# A minibinder for a SufE family protein

The starting design is an 87-residue helical binder that lays its first helix across a SufE family protein from a Calditrichota bacterium. All structures and binding outcomes here are computed predictions, with no measurements behind them.

Target sequence: MTIEEKIEEYADTFSFLEGLDKMEYLVDLAKKAPGLPPEERNEANRVTGCASETWVSVRGTPEDVVIQGDSEALIVKGMLYMLSDTVNHHTRDEILALDEQHLLESYGLGGSITNKRMNGFASALLKIKNQLQKL

Starting design: MTDEDRQIAVLEMSQMAKEDGESAEEVLDLLTTLLKEAGFEELAEAVKNGENPVELLEKIMKKRGVSDEEIEAASKKLFKLLKELRQ

In silico complex, binder last:
């Protein structure tokens, strides 16, 4: 599936949910997420734009990218899992093309998440993009 | 999705509002509103009135068969949130 098709699939799911139910779904996604091993929850991987302690790591090749994320907030961890499920095993260039400022809106979460939280998620994707440049 | 997921979501949304700079009154109003929407009306009243809300949460979760580990995690989140709102 393309990145765009995965985003639309999540957006369809969220379209059947209201307010609190959207957040419950993200918590449920977080429980499926493996997270990061303790040694990767470090300052180099830390996202500075999030109030909750949040980490991202990138590995693979420019042709086959794998991202992982973790957070002390389960709602944030769920959003990072959704992002990883969306972009993993796609190319660096495909991921760099994502609009970090509007991605949560594309998932159908724009009205459910405050601007500060949208900015925190955008910061996580920006950190991922910066790490991707080094592949 | 479970009642525990719903409780966690309510507590985290309230914590996020506090971290975003909402006033203690606004966060408390949000917490009680979300608890009522989630079906925890008795807990919402205990939070509003300050009458042993953490103890009530534990009692409700025990009655529903929630594990001790999950009860402790939820209780710590609620206790920490309420303590921070009083500062």

Binder Met1, Asp5 and Arg6 meet a charged target patch around Glu24, Asp28 and Lys31. Binder Ile8, Ala9, Val10 and Met13 cover a hydrophobic stretch formed by target Leu20, Met23, Val27 and Leu74. Binder Glu12 hydrogen-bonds to the target backbone, while Met16, Glu19 and Asp20 gather around target Arg117.

## The contact face of helix 1

The first design changes binder Asp5 to Glu, Glu12 to Tyr and Glu19 to Tyr. Asp5 and Glu19 form salt bridges with target Lys31 and Arg117, respectively, and Glu12 bonds to the backbone of target Leu74 and Ile75. The predicted verdict on binding: greatly worsened. No reliable pose emerges, perhaps because tyrosine cannot stand in for either carboxylate.

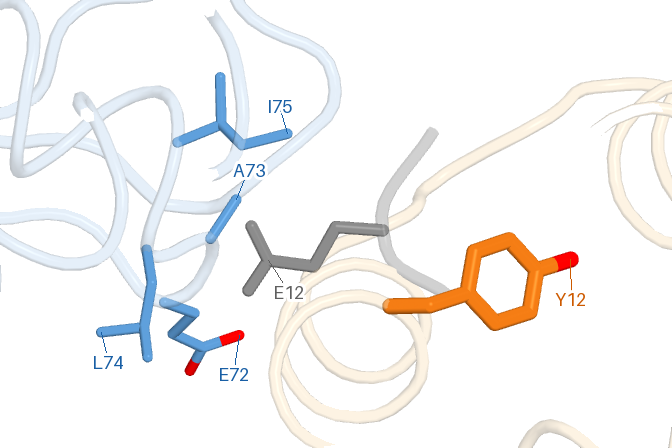
Glu12 to Tyr, overlaid on the earlier pose near target Leu74 and Ile75, with the old side chain gray, the new one orange and target residues blue. In every panel, a dashed line is a polar contact in that particular model; the text counts only contacts that most of the models share.

Returning to the start, the next design changes Asp5 to Lys and Ala9, which rests against target Met23 and Glu24, to Met. Were the binder to take these on, the expected result would be a large loss of binding. Its placement becomes uncertain. Methionine may crowd the interface, and lysine may repel target Lys31.

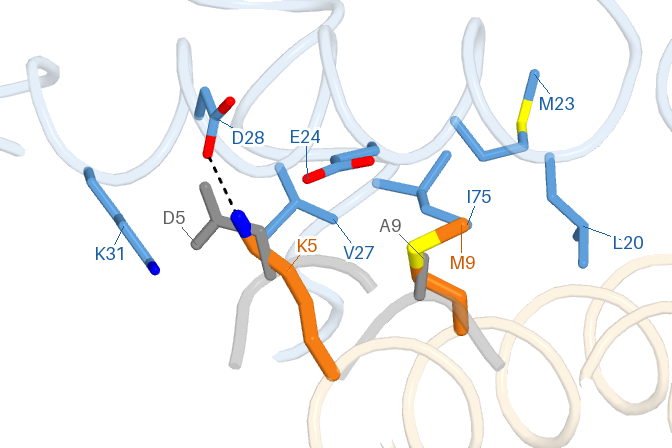
Ala9 to Met and Asp5 to Lys near target Met23, Glu24, Val27 and Lys31.

Ala9 to Val comes with Glu51 to Asp, at a binder loop position with no consistent target contact. In their presence, predicted binding appears sharply diminished, with no dependable pose. Valine is the likelier cause, since it is branched, suits helices less well and sits directly against the target.

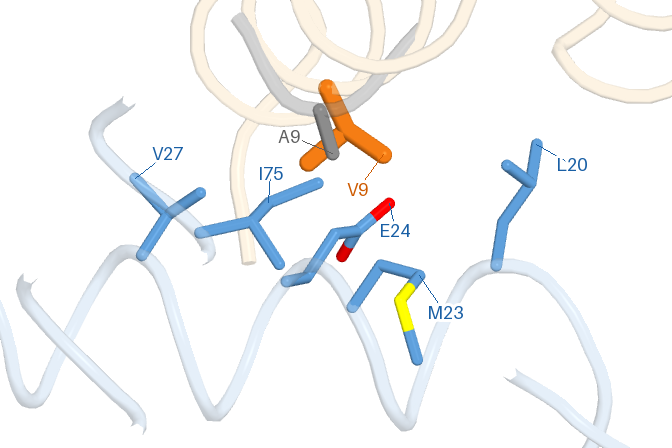
Ala9 to Val among target Leu20, Met23, Glu24, Val27 and Ile75.

Binder Met16 lies against target Ile75 and Arg117, and Leu34 grazes target Leu20. The bottom line on Met16 to Gln with Leu34 to Tyr: much poorer predicted binding. The model cannot place this binder with confidence. A polar amide may be a poor partner for Ile75, although the tyrosine could also contribute.

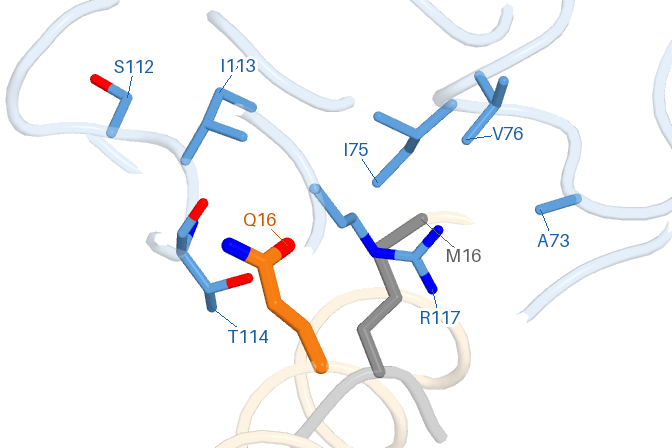
Met16 to Gln near target Ile75, Thr114 and Arg117.

## The ends of the contact strip

Binder Met1, which covers target Glu24, Tyr25 and Asp28, becomes Leu, and Lys77, which brushes target Glu72, becomes Met. The computed verdict: binding worsened. Leucine keeps the same partners, while Met77 has no lasting contact. Losing a positive charge near Glu72 could matter, but the contacts explain little.

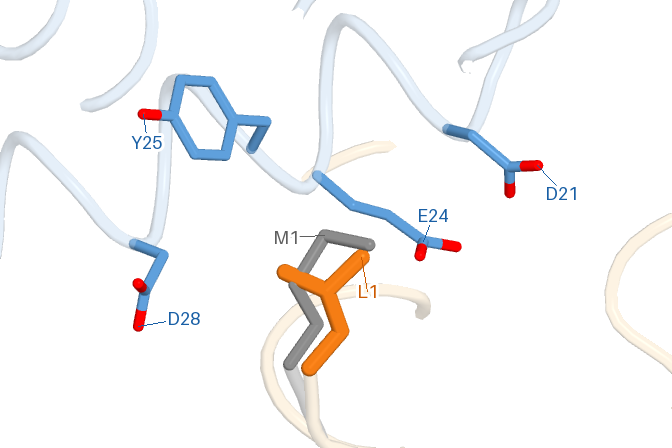
Met1 to Leu beside target Asp21, Glu24, Tyr25 and Asp28.

Binder Ile8 sits on target Val27 and Leu74, and Glu19 touches target Ala51 while pairing with Arg117. With Ile8 to Met and Glu19 to Asp, the model expects a loss of binding and finds no settled pose. Aspartate may fall short of the arginine, or flexible methionine may fit less snugly than isoleucine.

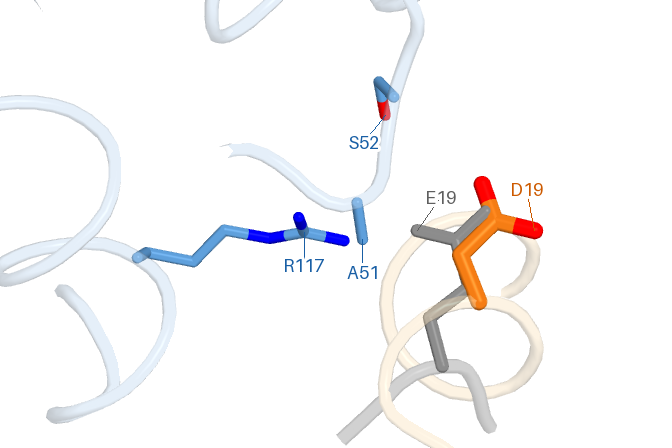
Glu19 to Asp near target Ala51, Ser52 and Arg117.

Another design combines Met1 to Ala and Asp5 to Glu with Asp20 to Gln. Binder Asp20 hydrogen-bonds to target Thr114, touches Lys116 and pairs with Arg117. With these replacements, modelled binding appears diminished.

Ala1 retains only target Glu24, and Glu5 keeps the Lys31 salt bridge but remains near the like-charged Asp28. Gln20 merely rests on Arg117, and binder Glu19 loses its salt bridge there too. These losses plausibly outweigh new packing by binder Met13 on target Ile75 and Ile113, and by Met16 on target Met118.

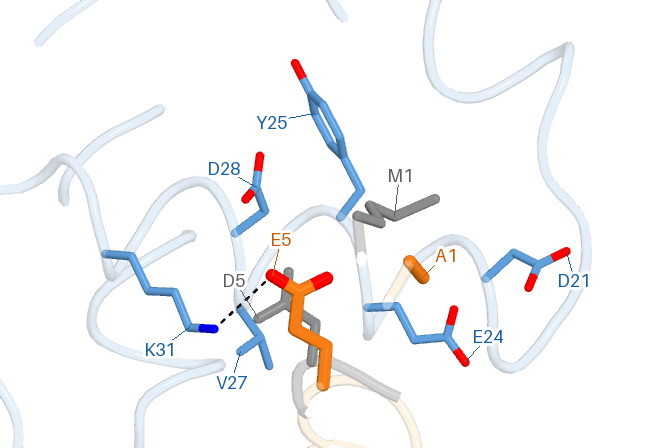
Asp5 to Glu and Met1 to Ala near target Glu24, Tyr25, Asp28 and Lys31.

Ile8 to Phe, Glu12 to Lys and Asp20 to Glu together alter the binder's contacts with target Val27, the Leu74 backbone and Arg117. The bottom line: far poorer computed binding, without a trustworthy pose. Lysine cannot accept hydrogen bonds from backbone amides as glutamate can, though the other replacements may share the blame.

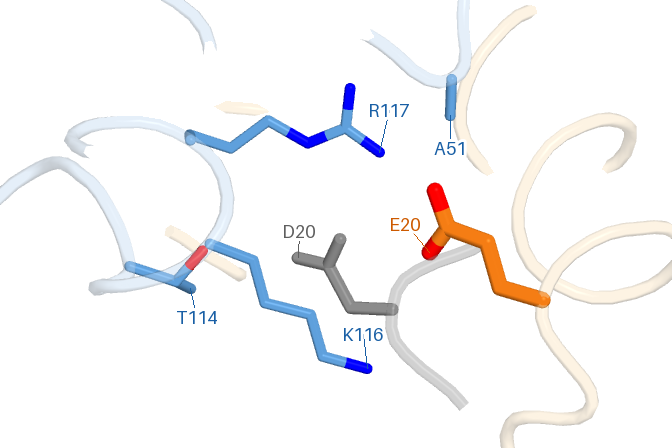
Asp20 to Glu, overlaid on the earlier pose near target Thr114, Lys116 and Arg117.

Ala9 to Ser changes the binder residue against target Met23, while Glu19 to Tyr and Asp20 to Asn replace the acids beside target Arg117. The predicted verdict: binding severely worsened. The pose is unresolved, plausibly because Arg117 loses its charged partners and a hydroxyl now faces a largely hydrophobic surface.

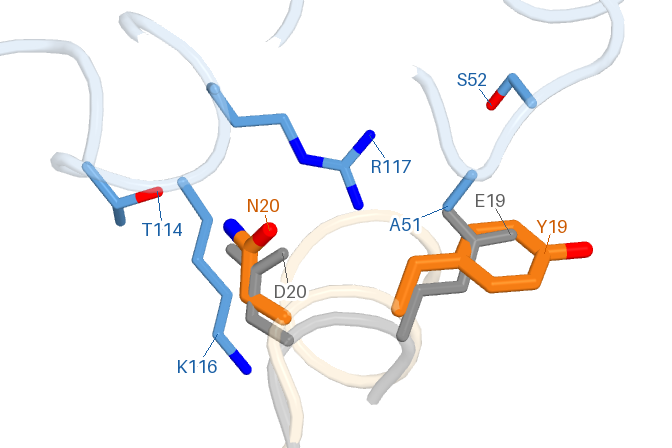
Asp20 to Asn and Glu19 to Tyr, overlaid on the earlier pose near target Ala51, Thr114 and Arg117.

## Around the target's Met23 and Glu24

Binder Met13, which lies on target Met23, becomes Tyr, alongside Met1 to Arg over target Glu24 and Leu34 to Phe near target Leu20. Were the binder to adopt this set, a large loss of binding would be expected. No convincing pose is found. Rigid rings may fit poorly where the aliphatic side chains sat.

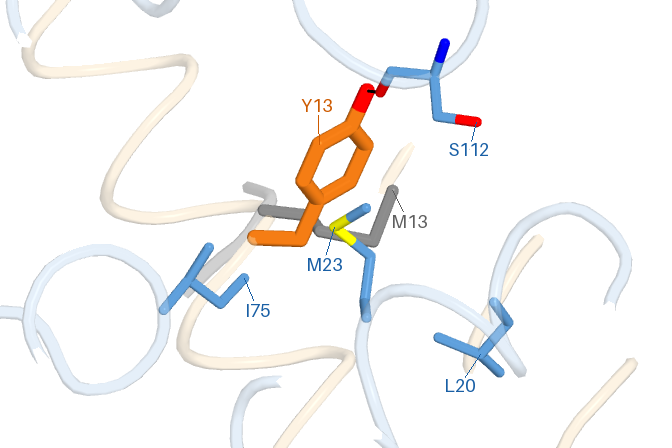
Met13 to Tyr among target Leu20, Met23, Ile75 and Ser112.

Binder Arg6 pairs with target Asp21 and Glu24, Glu12 holds the target backbone, and Glu70 skims target Lys31. In the presence of Arg6 to Lys, Glu12 to Asp and Glu70 to Asp, predicted binding appears greatly diminished, and the pose is uncertain. Every charge is preserved but each side chain is shorter, suggesting that reach matters.

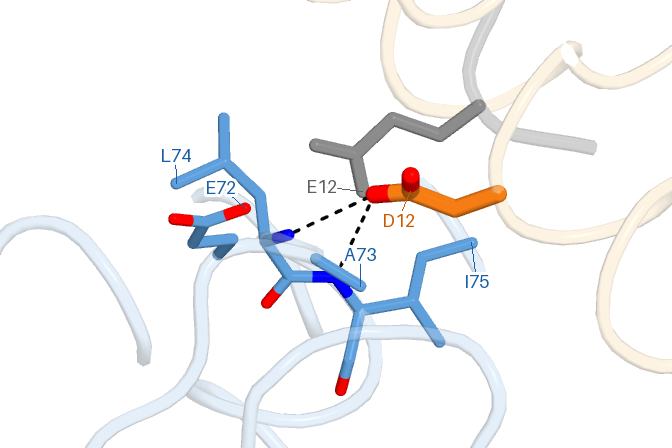
Glu12 to Asp beside target Glu72, Ala73, Leu74 and Ile75.

Next come Asp5 to Phe beside target Lys31, Ala9 to Lys against target Met23 and Glu24, and Leu34 to Ile near target Leu20. The bottom line: much poorer modelled binding, with no clear placement. Lysine could in principle pair with Glu24, but there may be too little room at position 9.

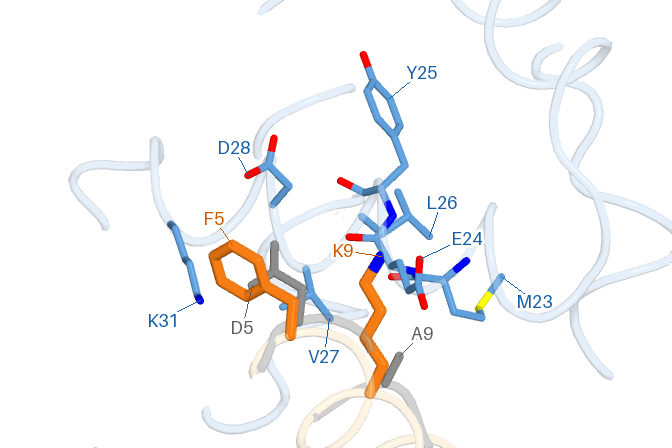
Ala9 to Lys and Asp5 to Phe, overlaid on the earlier pose near target Met23, Glu24, Val27 and Lys31.

Asp5 to Asn neutralizes the binder residue near target Asp28 and Lys31, while Met13 to Arg puts a charge where the binder meets target Met23. The computed verdict: binding greatly worsened. No pose is reliable. Burying arginine would be costly, which may mask any effect of the asparagine.

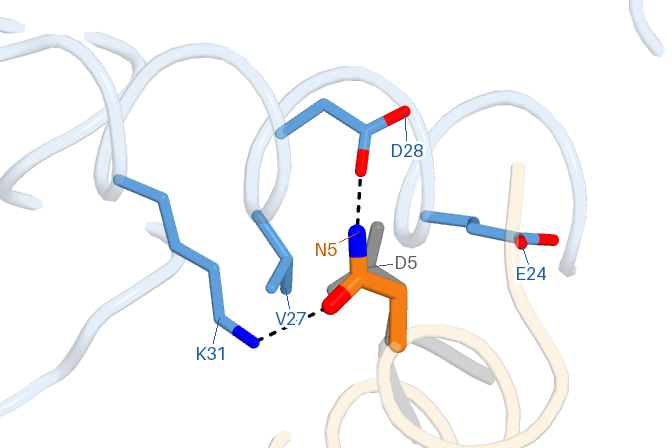
Asp5 to Asn near target Glu24, Val27, Asp28 and Lys31.

## The N-terminal turn and helix 5

Binder Glu4, which has no regular target contact, becomes Phe. Asp5, which touches target Val27 and lies close to both Asp28 and Lys31, becomes Ala. Were the binder to take on both, the predicted result would be a large improvement in binding. This becomes the best design so far.

Phe4 rests on target Leu74, Ala5 keeps the Val27 contact, and binder Met1 picks up target Leu17. Added hydrophobic contact and relief from Asp28's repulsion probably outweigh the lost Lys31 salt bridge. Other designs that remove the charge at position 5 fare badly, albeit with other replacements, and nothing here separates the contributions of Phe4 and Ala5.

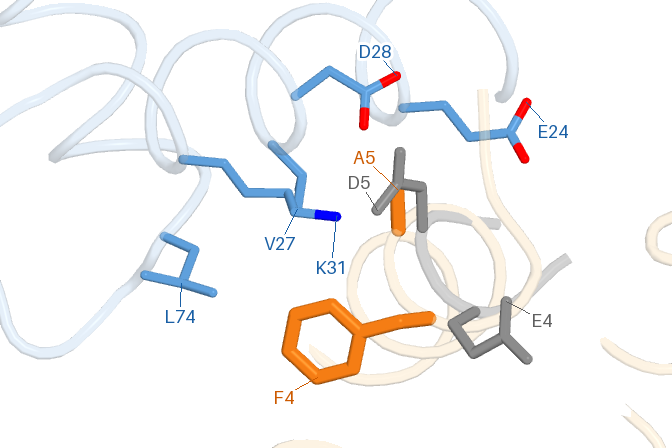
Asp5 to Ala and Glu4 to Phe near target Val27, Asp28, Lys31 and Leu74.

Building on that design, the binder takes Thr2 to Ser, Leu35 to Tyr and Ala73 to Glu. Thr2 lightly touches target Glu24, Asp28 and Lys31, and the other two have no stable target contact. With this set, predicted binding appears enhanced, giving a new best design so far.

Ser2 skims target Asp28 and Lys31, Glu73 grazes target Leu74, Tyr35 makes no steady contact, and Met1 loses target Leu17. These small shifts do not explain the gain.

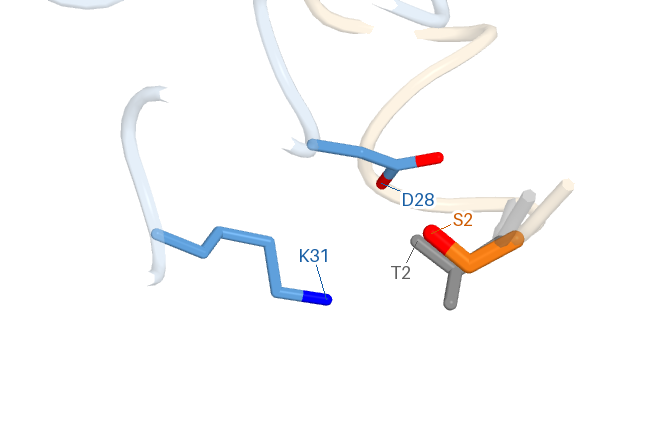
Thr2 to Ser beside target Asp28 and Lys31.

In the best design so far, binder Glu70 forms a salt bridge with target Lys31, and Glu37 brushes target Leu20. The bottom line on Glu37 to Gln with Glu70 to Asp: predicted binding essentially unaffected, so neither is kept. Both contacts survive, and Phe4 also touches target Lys31. Either acid seems able to reach this flexible lysine.

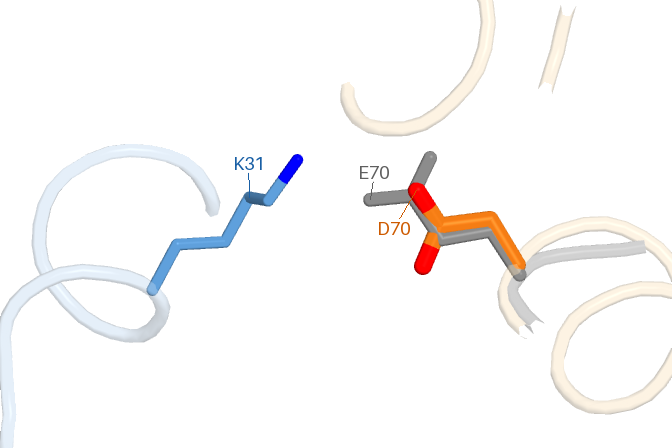
Glu70 to Asp beside target Lys31.

Glu70 to Asp is then paired with Lys76 to Arg, at a binder position with no persistent target contact. The modelled verdict: binding steady, and neither replacement is carried forward. The Lys31 salt bridge holds and Arg76 finds no partner. Added packing of binder Phe4 on target Lys31 and Asp20 on target Lys116 brings no evident benefit.

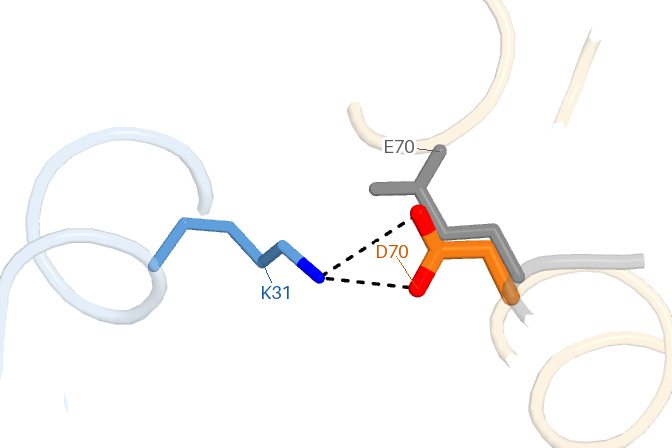
Glu70 to Asp with target Lys31.

## What the target asks of a binder

The best design overall carries Thr2 to Ser, Glu4 to Phe, Asp5 to Ala, Leu35 to Tyr and Ala73 to Glu. It has a confidently modelled interface and is predicted to bind far better than the start.

Final design: MSDFARQIAVLEMSQMAKEDGESAEEVLDLLTTLYKEAGFEELAEAVKNGENPVELLEKIMKKRGVSDEEIEEASKKLFKLLKELRQ

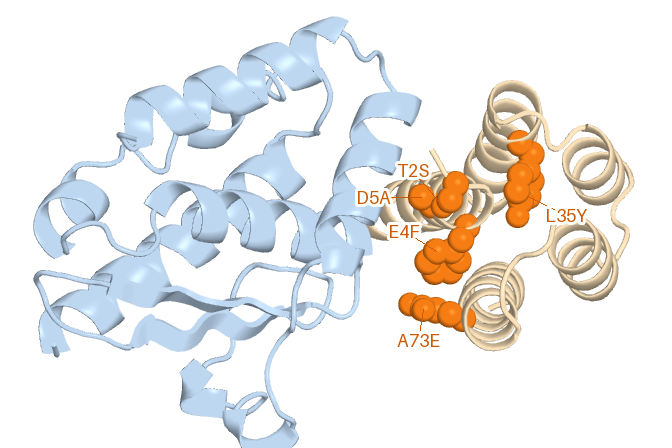
The final complex, with the target pale blue, the binder pale orange and the replaced side chains as orange spheres.

The predictions favor a helix with a closely fitted hydrophobic face. Binder Phe4, Ala5 and Ile8 cover target Val27 and Leu74, while Ala9, Val10, Met13 and Met16 cover target Leu20, Met23 and Ile75.

Around that face, they favor Arg6 against target Glu24, full-length Glu12 at the backbone of target Leu74 and Ile75, and Glu19 and Asp20 at target Arg117. From helix 5, either acid at position 70 pairs with target Lys31, and Lys77 hydrogen-bonds to the backbone of target Glu72.

They argue against anything larger than alanine at position 9, polar replacements for Met13 or Met16, shortening or replacing Glu12, and removing the acids beside target Arg117. Because every design changes several residues together, these preferences remain inferences about the individual positions.